The target was a DUF4240 domain-containing protein from Actinomycetes.

Target sequence: MTEDEMDELNERRHREEVWAGICAAFESRVRPAVPITFGDRPTAEDVENVLAGKDWQAVTSSDLLRIRLDVNSLKPEAFWYYFRAFAYHALLVEECSADDPGGWMVAALTPLEGNNSSRFRERIEALSARERASVGRFVRWYDGETYIANRDRVLEFWLP

Starting binder: MNEADLYFLAYIISVLTSIAALLEEEEEEEEEDEEEEEEREFYKEDLEEIGELIEYLYELANDDDSDEDDISDLIEEIYQAAAYVIGRFMKNR

Predicted complex (target, then binder):
Amino acid sequence: MTEDEMDELNERRHREEVWAGICAAFESRVRPAVPITFGDRPTAEDVENVLAGKDWQAVTSSDLLRIRLDVNSLKPEAFWYYFRAFAYHALLVEECSADDPGGWMVAALTPLEGNNSSRFRERIEALSARERASVGRFVRWYDGETYIANRDRVLEFWLP
Amino acid sequence: MNEADLYFLAYIISVLTSIAALLEEEEEEEEEDEEEEEEREFYKEDLEEIGELIEYLYELANDDDSDEDDISDLIEEIYQAAAYVIGRFMKNR
């Protein structure tokens, strides 16, 4: 086994460990009641059409491509319920046709100065400590794979 | 919406406009392959989405009845999306 092949094996094991942590932490989350968005953005109807009433396990790469950065329109309970779909496709779907499901999540998880947004605060406050820790490991994995905008702020927030 | 928010928004729009212009230049290049074309289309979709949010922000900012907290939330969402697109663009260039 070459050095490159060993690195790829270790990276796959890491992704599986991150996913296992998410599964364990989020196992009690139930499918949210509709409407799943705040309904106050021009794109909210598209998010409703794609996700409302769907189990997170049934979400496809094509579904994720229709949402992308519109994850911010999701109410906190819906955001965390469907986080598993984005994370699964980012971590475990080989040759995923969705462009960057991990990046769309990390963008929505990027704190601003002082965390003044009430919507962001409510999203974070919906997390248990165990869930937050598993999200932190997801962010750490994503940081190792690609560039994170506002990297130091994101890492300080999620990995204190 | 205060003056600091307006300057910040103008900066974001300027940067995103520059990215859009660079993507158009790349589209005109003879040596662009299928992979580059696909990635350009993903950027265009994200830029259109951010554009819709910016247009909505303009509507809220001109509405005397709009809630300052709603405007602040929307500015943050636009920033998160723009930072993502800018960061990804810079990494791939």
């Amino acid at each position: 086994m070459t050095e490159d092949e060993m690195d790829e094996l270790n990276e796959r094991r890491h992704r599986e460990e991150v996913w296992a942590g998410i599964c364990a932490a989020f196992e009690s989350r139930v499918r949210p009641a509709v409407p799943i968005t705040f309904g106050d953005r021009p794109t909210a109807e598209d998010v409703e059409n794609v996700l409302a009433g769907k189990d997170w396990q049934a979400v496809t790469s094509s579904d994720l491509l229709r949402i992308r950065l519109d994850v911010n329109s999701l109410k906190p309970e819906a955001f965390w319920y469907y986080f598993r779909a984005f994370a699964y496709h980012a971590l475990l779907v080989e040759e995923c046709s969705a462009d960057d499901p991990g990046g769309w999540m990390v963008a929505a998880l990027t704190p601003l100065e002082g965390n003044n947004s009430s919507r962001f605060r409510e999203r974070i406050e919906a997390l248990s400590a165990r869930e937050r820790a598993s999200v932190g490991r997801f962010v750490r994995w994503y940081d190792g794979e690609t560039y994170i905008a506002n990297r130091d702020r994101v890492l300080e927030f999620w990995l204190p | 919406m205060n003056e600091a928010d307006l300057y910040f928004l103008a900066y974001i729009i300027s940067v995103l406009t520059s990215i859009a212009a660079l993507l158009e230049e790349e589209e005109e290049e003879e040596e662009e392959d299928e992979e580059e074309e696909e990635e350009r289309e993903f950027y265009k979709e994200d830029l259109e989405e951010i554009g819709e949010l910016i247009e909505y922000l303009y509507e809220l900012a001109n509405d005397d009845d709009s809630d300052e907290d709603d405007i602040s939330d929307l500015i943050e969402e636009i920033y998160q999306a723009a930072a993502y697109v800018i960061g990804r663009f810079m990494k791939n260039r």

All structures and binding outcomes described here were computed rather than measured.

The first mutant carried F42W and E49Q. F42 lay against target L65, R68 and D99, while E49 bonded to the backbone of target D70, close to its negative side chain. With these mutations, the binder was expected to bind more tightly, and it became the working design. W42 kept a backbone hydrogen bond to target R68, and Q49 bonded to target D70 and the backbone of I67 and L69. Replacing a repelled carboxylate with an amide plausibly helped, although neither mutation was tested alone.

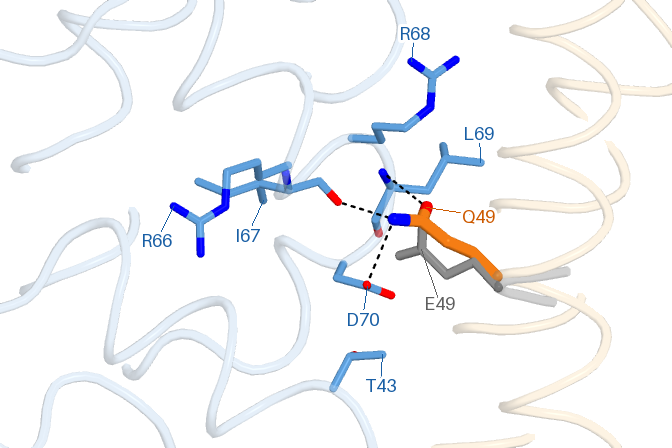
E49Q beside target I67, R68, L69 and D70, with the old side chain gray, the new one orange and target residues blue. These views use one predicted model apiece and draw its polar contacts as dashes; the text follows the consensus of the predictions, so the two can differ.

Q80K, A81L and Y84D came next. Q80 bonded to target N72 and nearby backbone, A81 touched target L69, and Y84 lay among target L69, G103, W104 and A107, hydrogen bonding to D100. This variant was predicted to bind less avidly than the working design. The binder shifted pose: D84 paired with target R68, while K80 and L81 found no steady partners. The original seating apparently depended on some of the replaced residues.

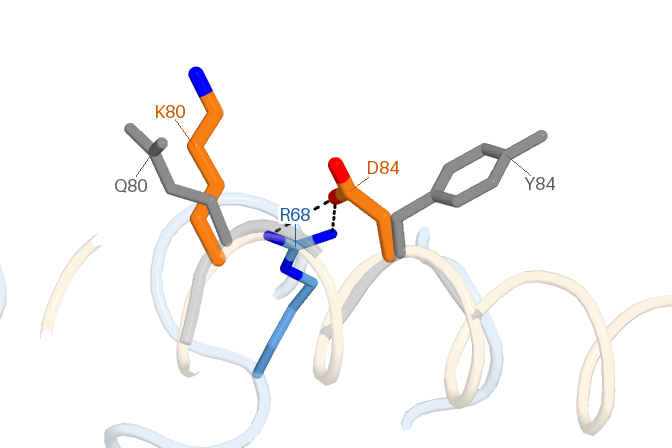
Y84D and Q80K with target R68, the old binder overlaid on the new pose.

E76Y was paired with Q80S. E76 rested on target L112 and F120 and bonded to S117, near Q80's bonds to the backbone of target A108 and T110. The target was predicted to find this mutant an essentially unchanged partner, and it was not kept. S80 made only glancing contact, but Y76 bonded to the backbone of target A107, A108 and T110. Tyrosine seemed to take over the glutamine's role.

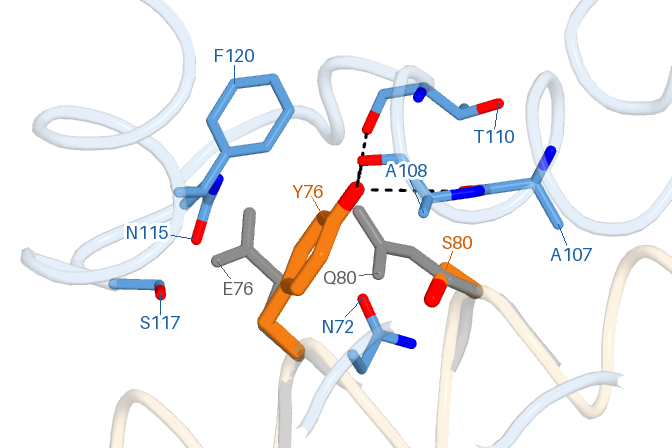
E76Y and Q80S among target N72, A107, A108, T110 and F120.

E45Q, E76K and Y84Q altered the residues lying against target R68, L112 and W104, respectively. With them, the binder was expected to bind less tightly. Q45 gained a hydrogen bond to target R68, but K76 lost target F120, and Q84 left L69, D100 and W104 for the backbone of Y147 and A149. The new polar contacts probably could not repay the lost packing.

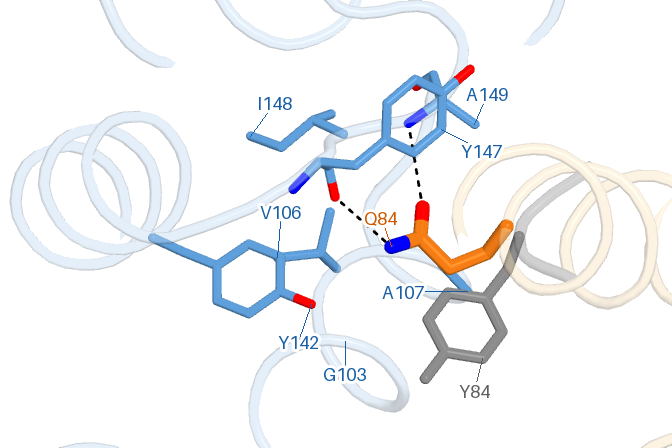
Y84Q near target G103, A107, Y147 and A149.

Another mutant combined Q49A, E77D and Q80S. Q49 and Q80 both bonded to target backbone, and E77 formed salt bridges with target R41 and R119. This variant was computed to bind far less avidly than the working design. A49 merely grazed target L69, D77 kept R41 but lost R119, and S80 bonded only to N72. Shortening all three side chains presumably left too many partners out of reach.

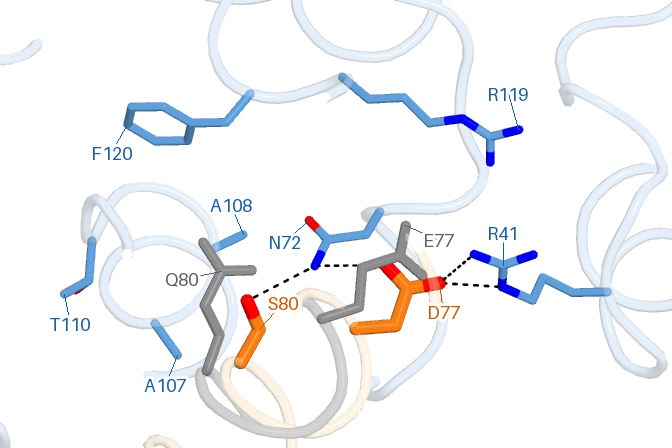
Q80S and E77D with target R41, N72, A108, T110 and R119.

D46N and Q49H changed neighbors on the binder's second helix. D46 formed a salt bridge with target R68, beside Q49's bonds to target I67, L69 and D70. The target was predicted to find this mutant a much looser partner. Both new residues made only faint contact, and W42 lost its bond to target R68. Asparagine lacks the charge that attracts arginine, and a rigid histidine may have fitted poorly where glutamine had reached.

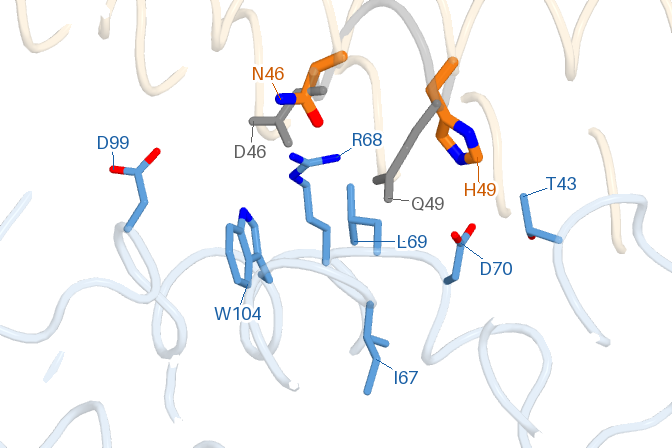
Q49H and D46N along target I67, R68, L69 and D70.

Y79H and Y84R replaced tyrosines resting on target L112 and on the patch around target W104. With these mutations, the binder was expected to bind far less tightly. No reliable pose emerged, so new contacts could not be assigned. Arginine may have suited that largely nonpolar patch poorly, but this remained conjecture.

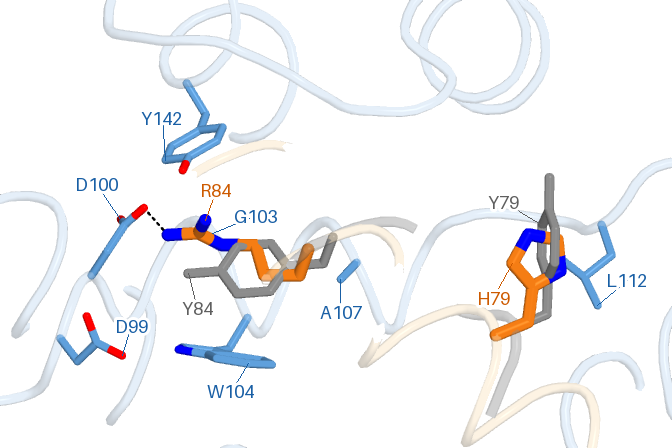
Y84R and Y79H with target D100, W104, A107 and L112.

W42M, Y56E and E76A were tried together. W42 touched target R68 and D99, Y56 lay on target P42, and E76 engaged target L112, S117 and F120. The variant was predicted to bind less avidly than the working design. E56 gained a salt bridge with target R41, but M42 lacked the backbone bond to R68 and A76 scarcely reached the target. Reduced surface coverage was a plausible cause.

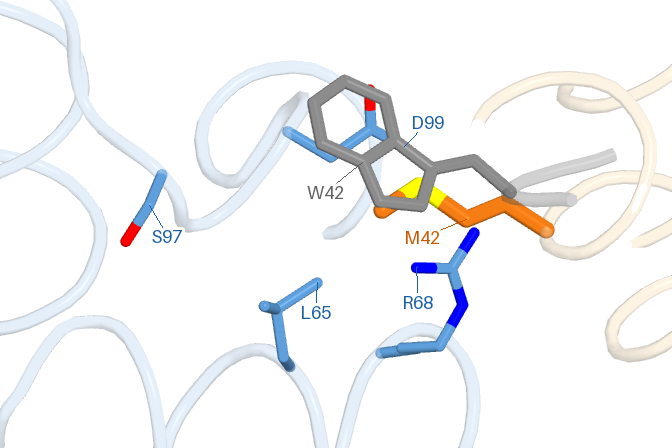
W42M beside target L65, R68, S97 and D99.

Y56F and D70H followed. Y56 rested on target P42, and binder D70 sat between the repelling D40 and attracting R41 of the target. The target was predicted to find this mutant an equivalent partner, and the working design stood. F56 covered target D40, R41 and P42, while H70 hydrogen bonded to D40. Relief of repulsion may have been offset by the lost salt bridge to R41.

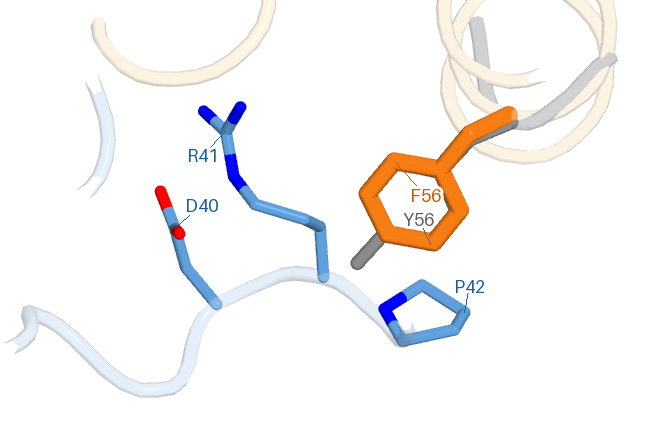
Y56F against target D40, R41 and P42.

E76Y was then combined with Y79K and M90E. E76 and Y79 both touched target L112, whereas M90 had no steady partner. With these mutations, the binder was expected to bind more tightly, and it became the working design. Y76 spread across target L112, N115, N116, S117 and F120, bonding to the L112 backbone, and K79 bonded to N115. Q80 added contacts with target A107 and L112, while E90 stayed clear of the target. Fuller coverage of this loop probably helped, though no single mutation could be credited.

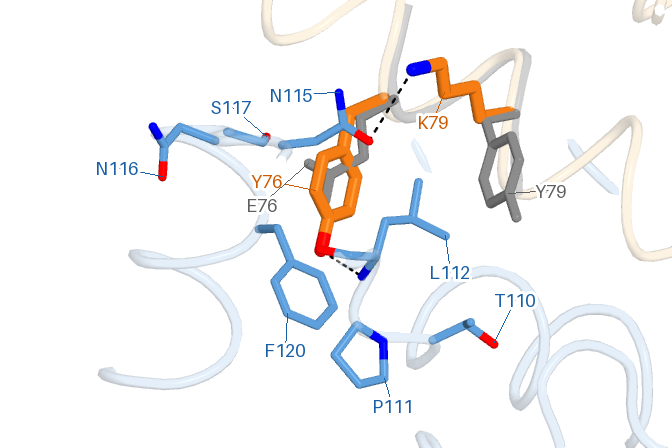
E76Y and Y79K at target L112, N115, N116, S117 and F120.

The next mutant carried K79Y, Q80S and G87S. K79 bonded to target N115, Q80 to target N72 and nearby backbone, and G87 just brushed target Y147. This variant was predicted to bind less avidly than the working design. Y79 lost target N115, S80 retained only N72, and S87 pressed against Y147 and A149. The combined losses, or crowding where glycine had left room, may have been responsible.

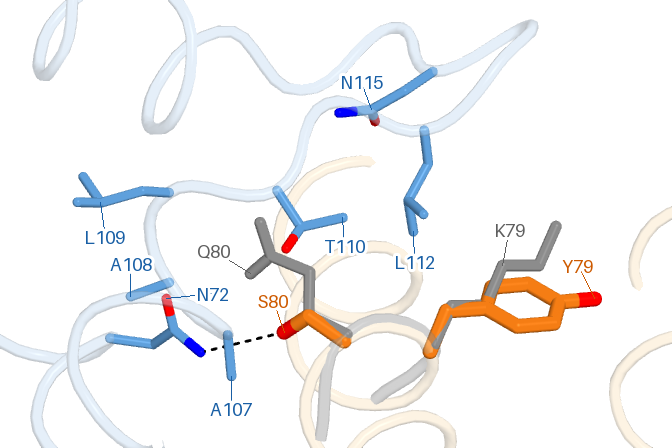
Q80S and K79Y near target N72, A108, T110, L112 and N115.

Q80S was also tried with I86T, pairing a change at the glutamine that bonded to target backbone with one at a residue lacking steady contact. The target was predicted to find this an unchanged partner, and it was not adopted. T86 stayed clear and S80 hardly engaged, but Y76 picked up backbone bonds to target A107 and A108. Tyrosine again appeared able to compensate for the shorter side chain.

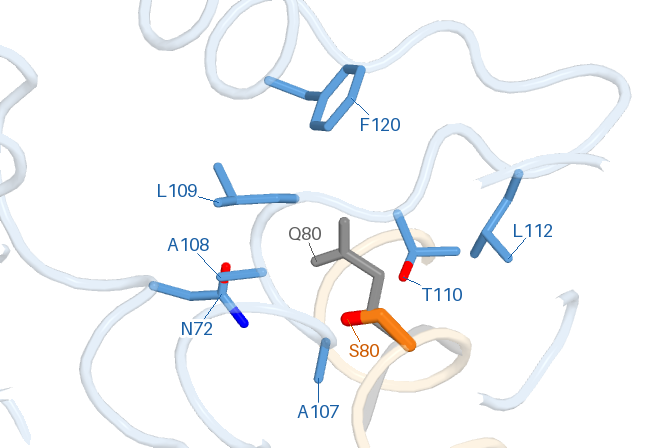
Q80S with target N72, A107, A108, T110 and L112.

D69E, I75L and K79Y altered a residue grazing target S118, one without steady contact, and the lysine bonded to target N115. With them, the binder was expected to bind about as tightly, and the working design was retained. E69 bonded to target S118, L75 stayed clear, and Y79 lay against L112 and N115. The lysine's hydrogen bond therefore seemed dispensable in this setting.

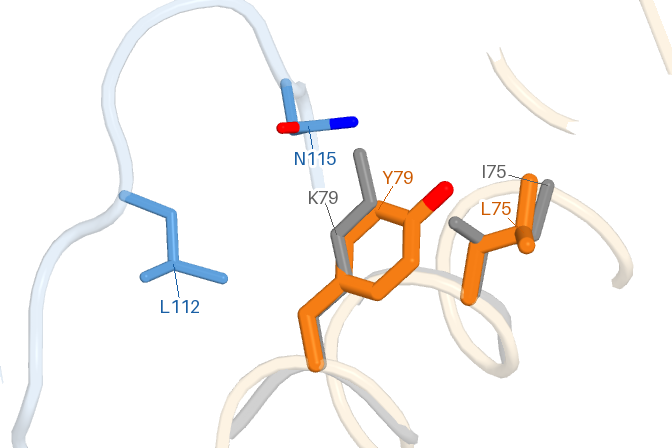
K79Y and I75L with target L112 and N115.

E77I, K79D and A83M came together. E77 bridged target R41 and R119, K79 engaged target L112 and N115, and A83 skimmed target A149 and N150. The variant was computed to bind far less avidly than the working design. I77 touched target N72 and R119 without salt bridges, D79 lost N115, and M83 added little. As with E77D, losing the link between the arginines was a likely contributor, though never isolated.

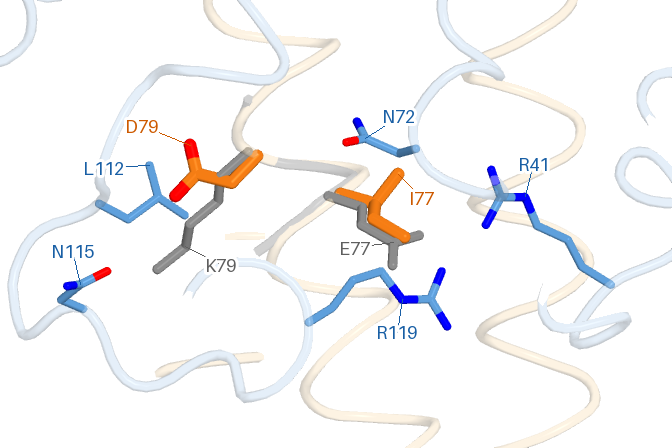
E77I and K79D among target R41, N72, L112, N115 and R119.

D73E was combined with K79S and Y84D. D73 bonded to target S117, S118 and R119, K79 to target N115, and Y84 covered the patch around target W104. The target was expected to find this a much looser partner. E73 preserved the hydrogen bonds but lost the salt bridge to target R119, S79 hardly reached L112, and D84 touched only A107. Trading the ring for a small acid near target D100 was probably costly.

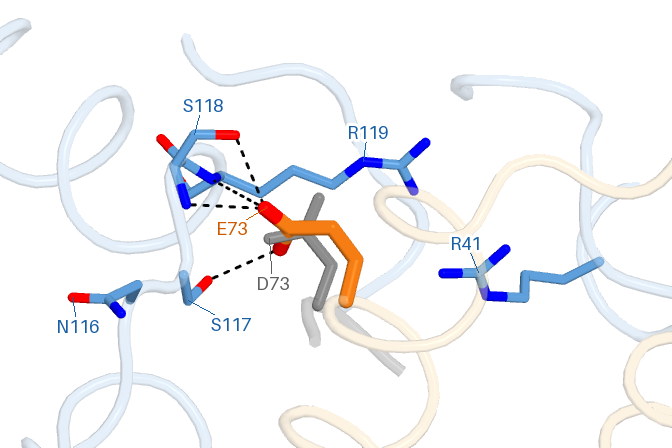
D73E beside target R41, S117, S118 and R119.

Q49L, D70H and R88K changed the glutamine bonded to target I67, L69 and D70, the aspartate near target D40, and the arginine paired with target D99. With these mutations, the binder was expected to bind just as tightly, and they were not kept. L49 nestled against target T43, L69 and D70, H70 bonded to D40, and K88 preserved the salt bridge. Leucine's packing, unmatched by alanine or histidine, may have replaced the glutamine's hydrogen bonds.

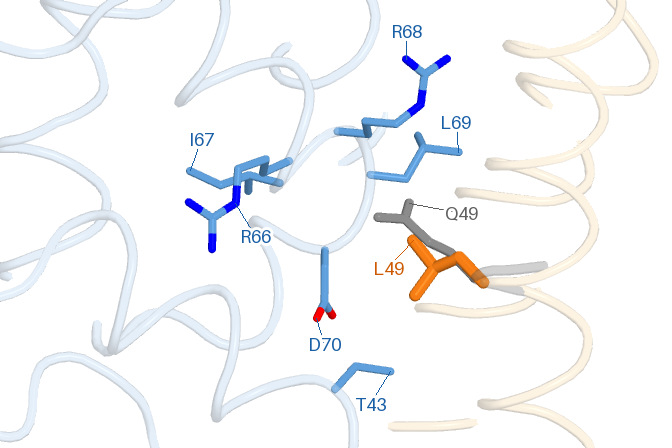
Q49L against target T43, L69 and D70.

E52A, Y76W and R88Q followed. E52 rested on target T43, Y76 on the loop around target L112, and R88 paired with target D99. This variant was predicted to bind less avidly than the working design. A52 and Q88 made only slight contact, while W76 lost target N115, N116 and the bond to the L112 backbone. The missing tyrosine hydroxyl and the lost salt bridge could each have mattered.

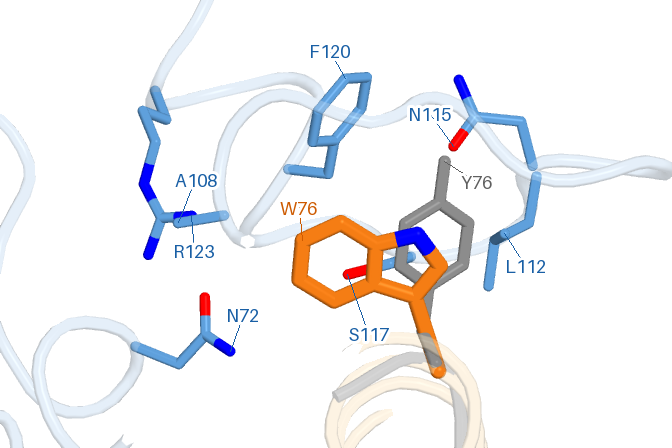
Y76W near target L112, N115, S117 and F120.

E36Q and S72A altered a residue with no steady contact and one that grazed target N116. The target was predicted to find this an unchanged partner, and the working design stood. Q36 remained clear and A72 still only brushed target N116, consistent with both lying outside the core interface.

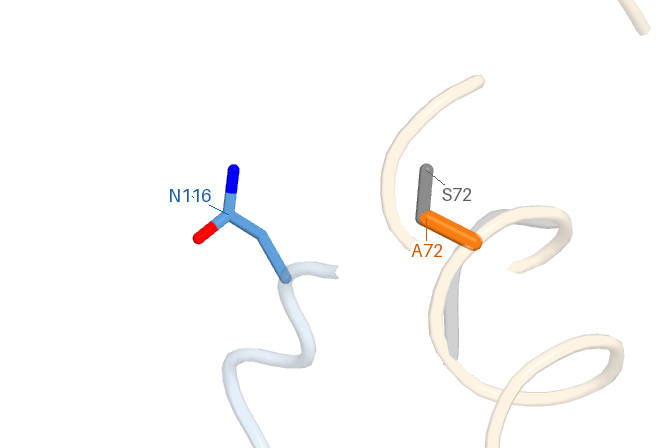
S72A beside target N116.

The best design overall carried F42W, E49Q, E76Y, Y79K and M90E. Its interface was modelled with confidence, and it was predicted to bind far more tightly than the starting binder.

Final binder: MNEADLYFLAYIISVLTSIAALLEEEEEEEEEDEEEEEEREWYKEDLEQIGELIEYLYELANDDDSDEDDISDLIYEIKQAAAYVIGRFEKNR

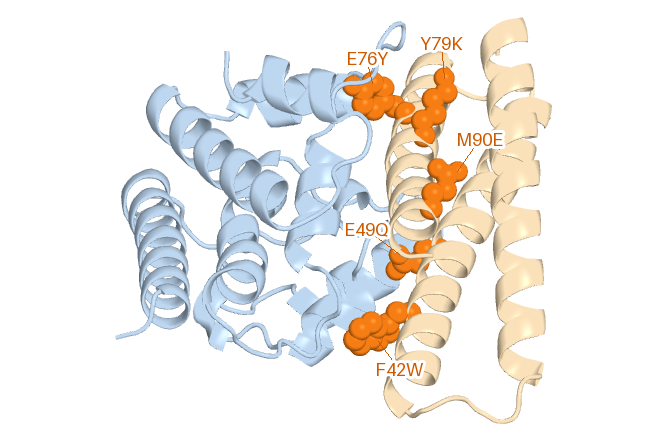
The final complex, with the target pale blue, the binder pale orange and side chains differing from the start as orange spheres.

The predictions favored a binder whose third helix placed Y84 on the patch around target W104, within hydrogen-bonding reach of D100, and Y76 against target L112 and F120. Q80 bonded to the target backbone between them, although serine could be tolerated alongside Y76. Acids faced the target's arginines: D46 at R68, D73 at R119, and E77 between R41 and R119. Position 49 suited glutamine or leucine rather than an acid beside target D70. The favored designs also had tryptophan at 42, an aromatic ring at 56, lysine or tyrosine at 79, and a positive charge at 88 facing target D99.

The predictions argued against replacing Y84 with charged or smaller polar residues, shortening or neutralizing E77, removing the charge of D46, and placing alanine or histidine at 49 or alanine, lysine or tryptophan at 76. Because these mutations all came in combinations, each warning remained an inference.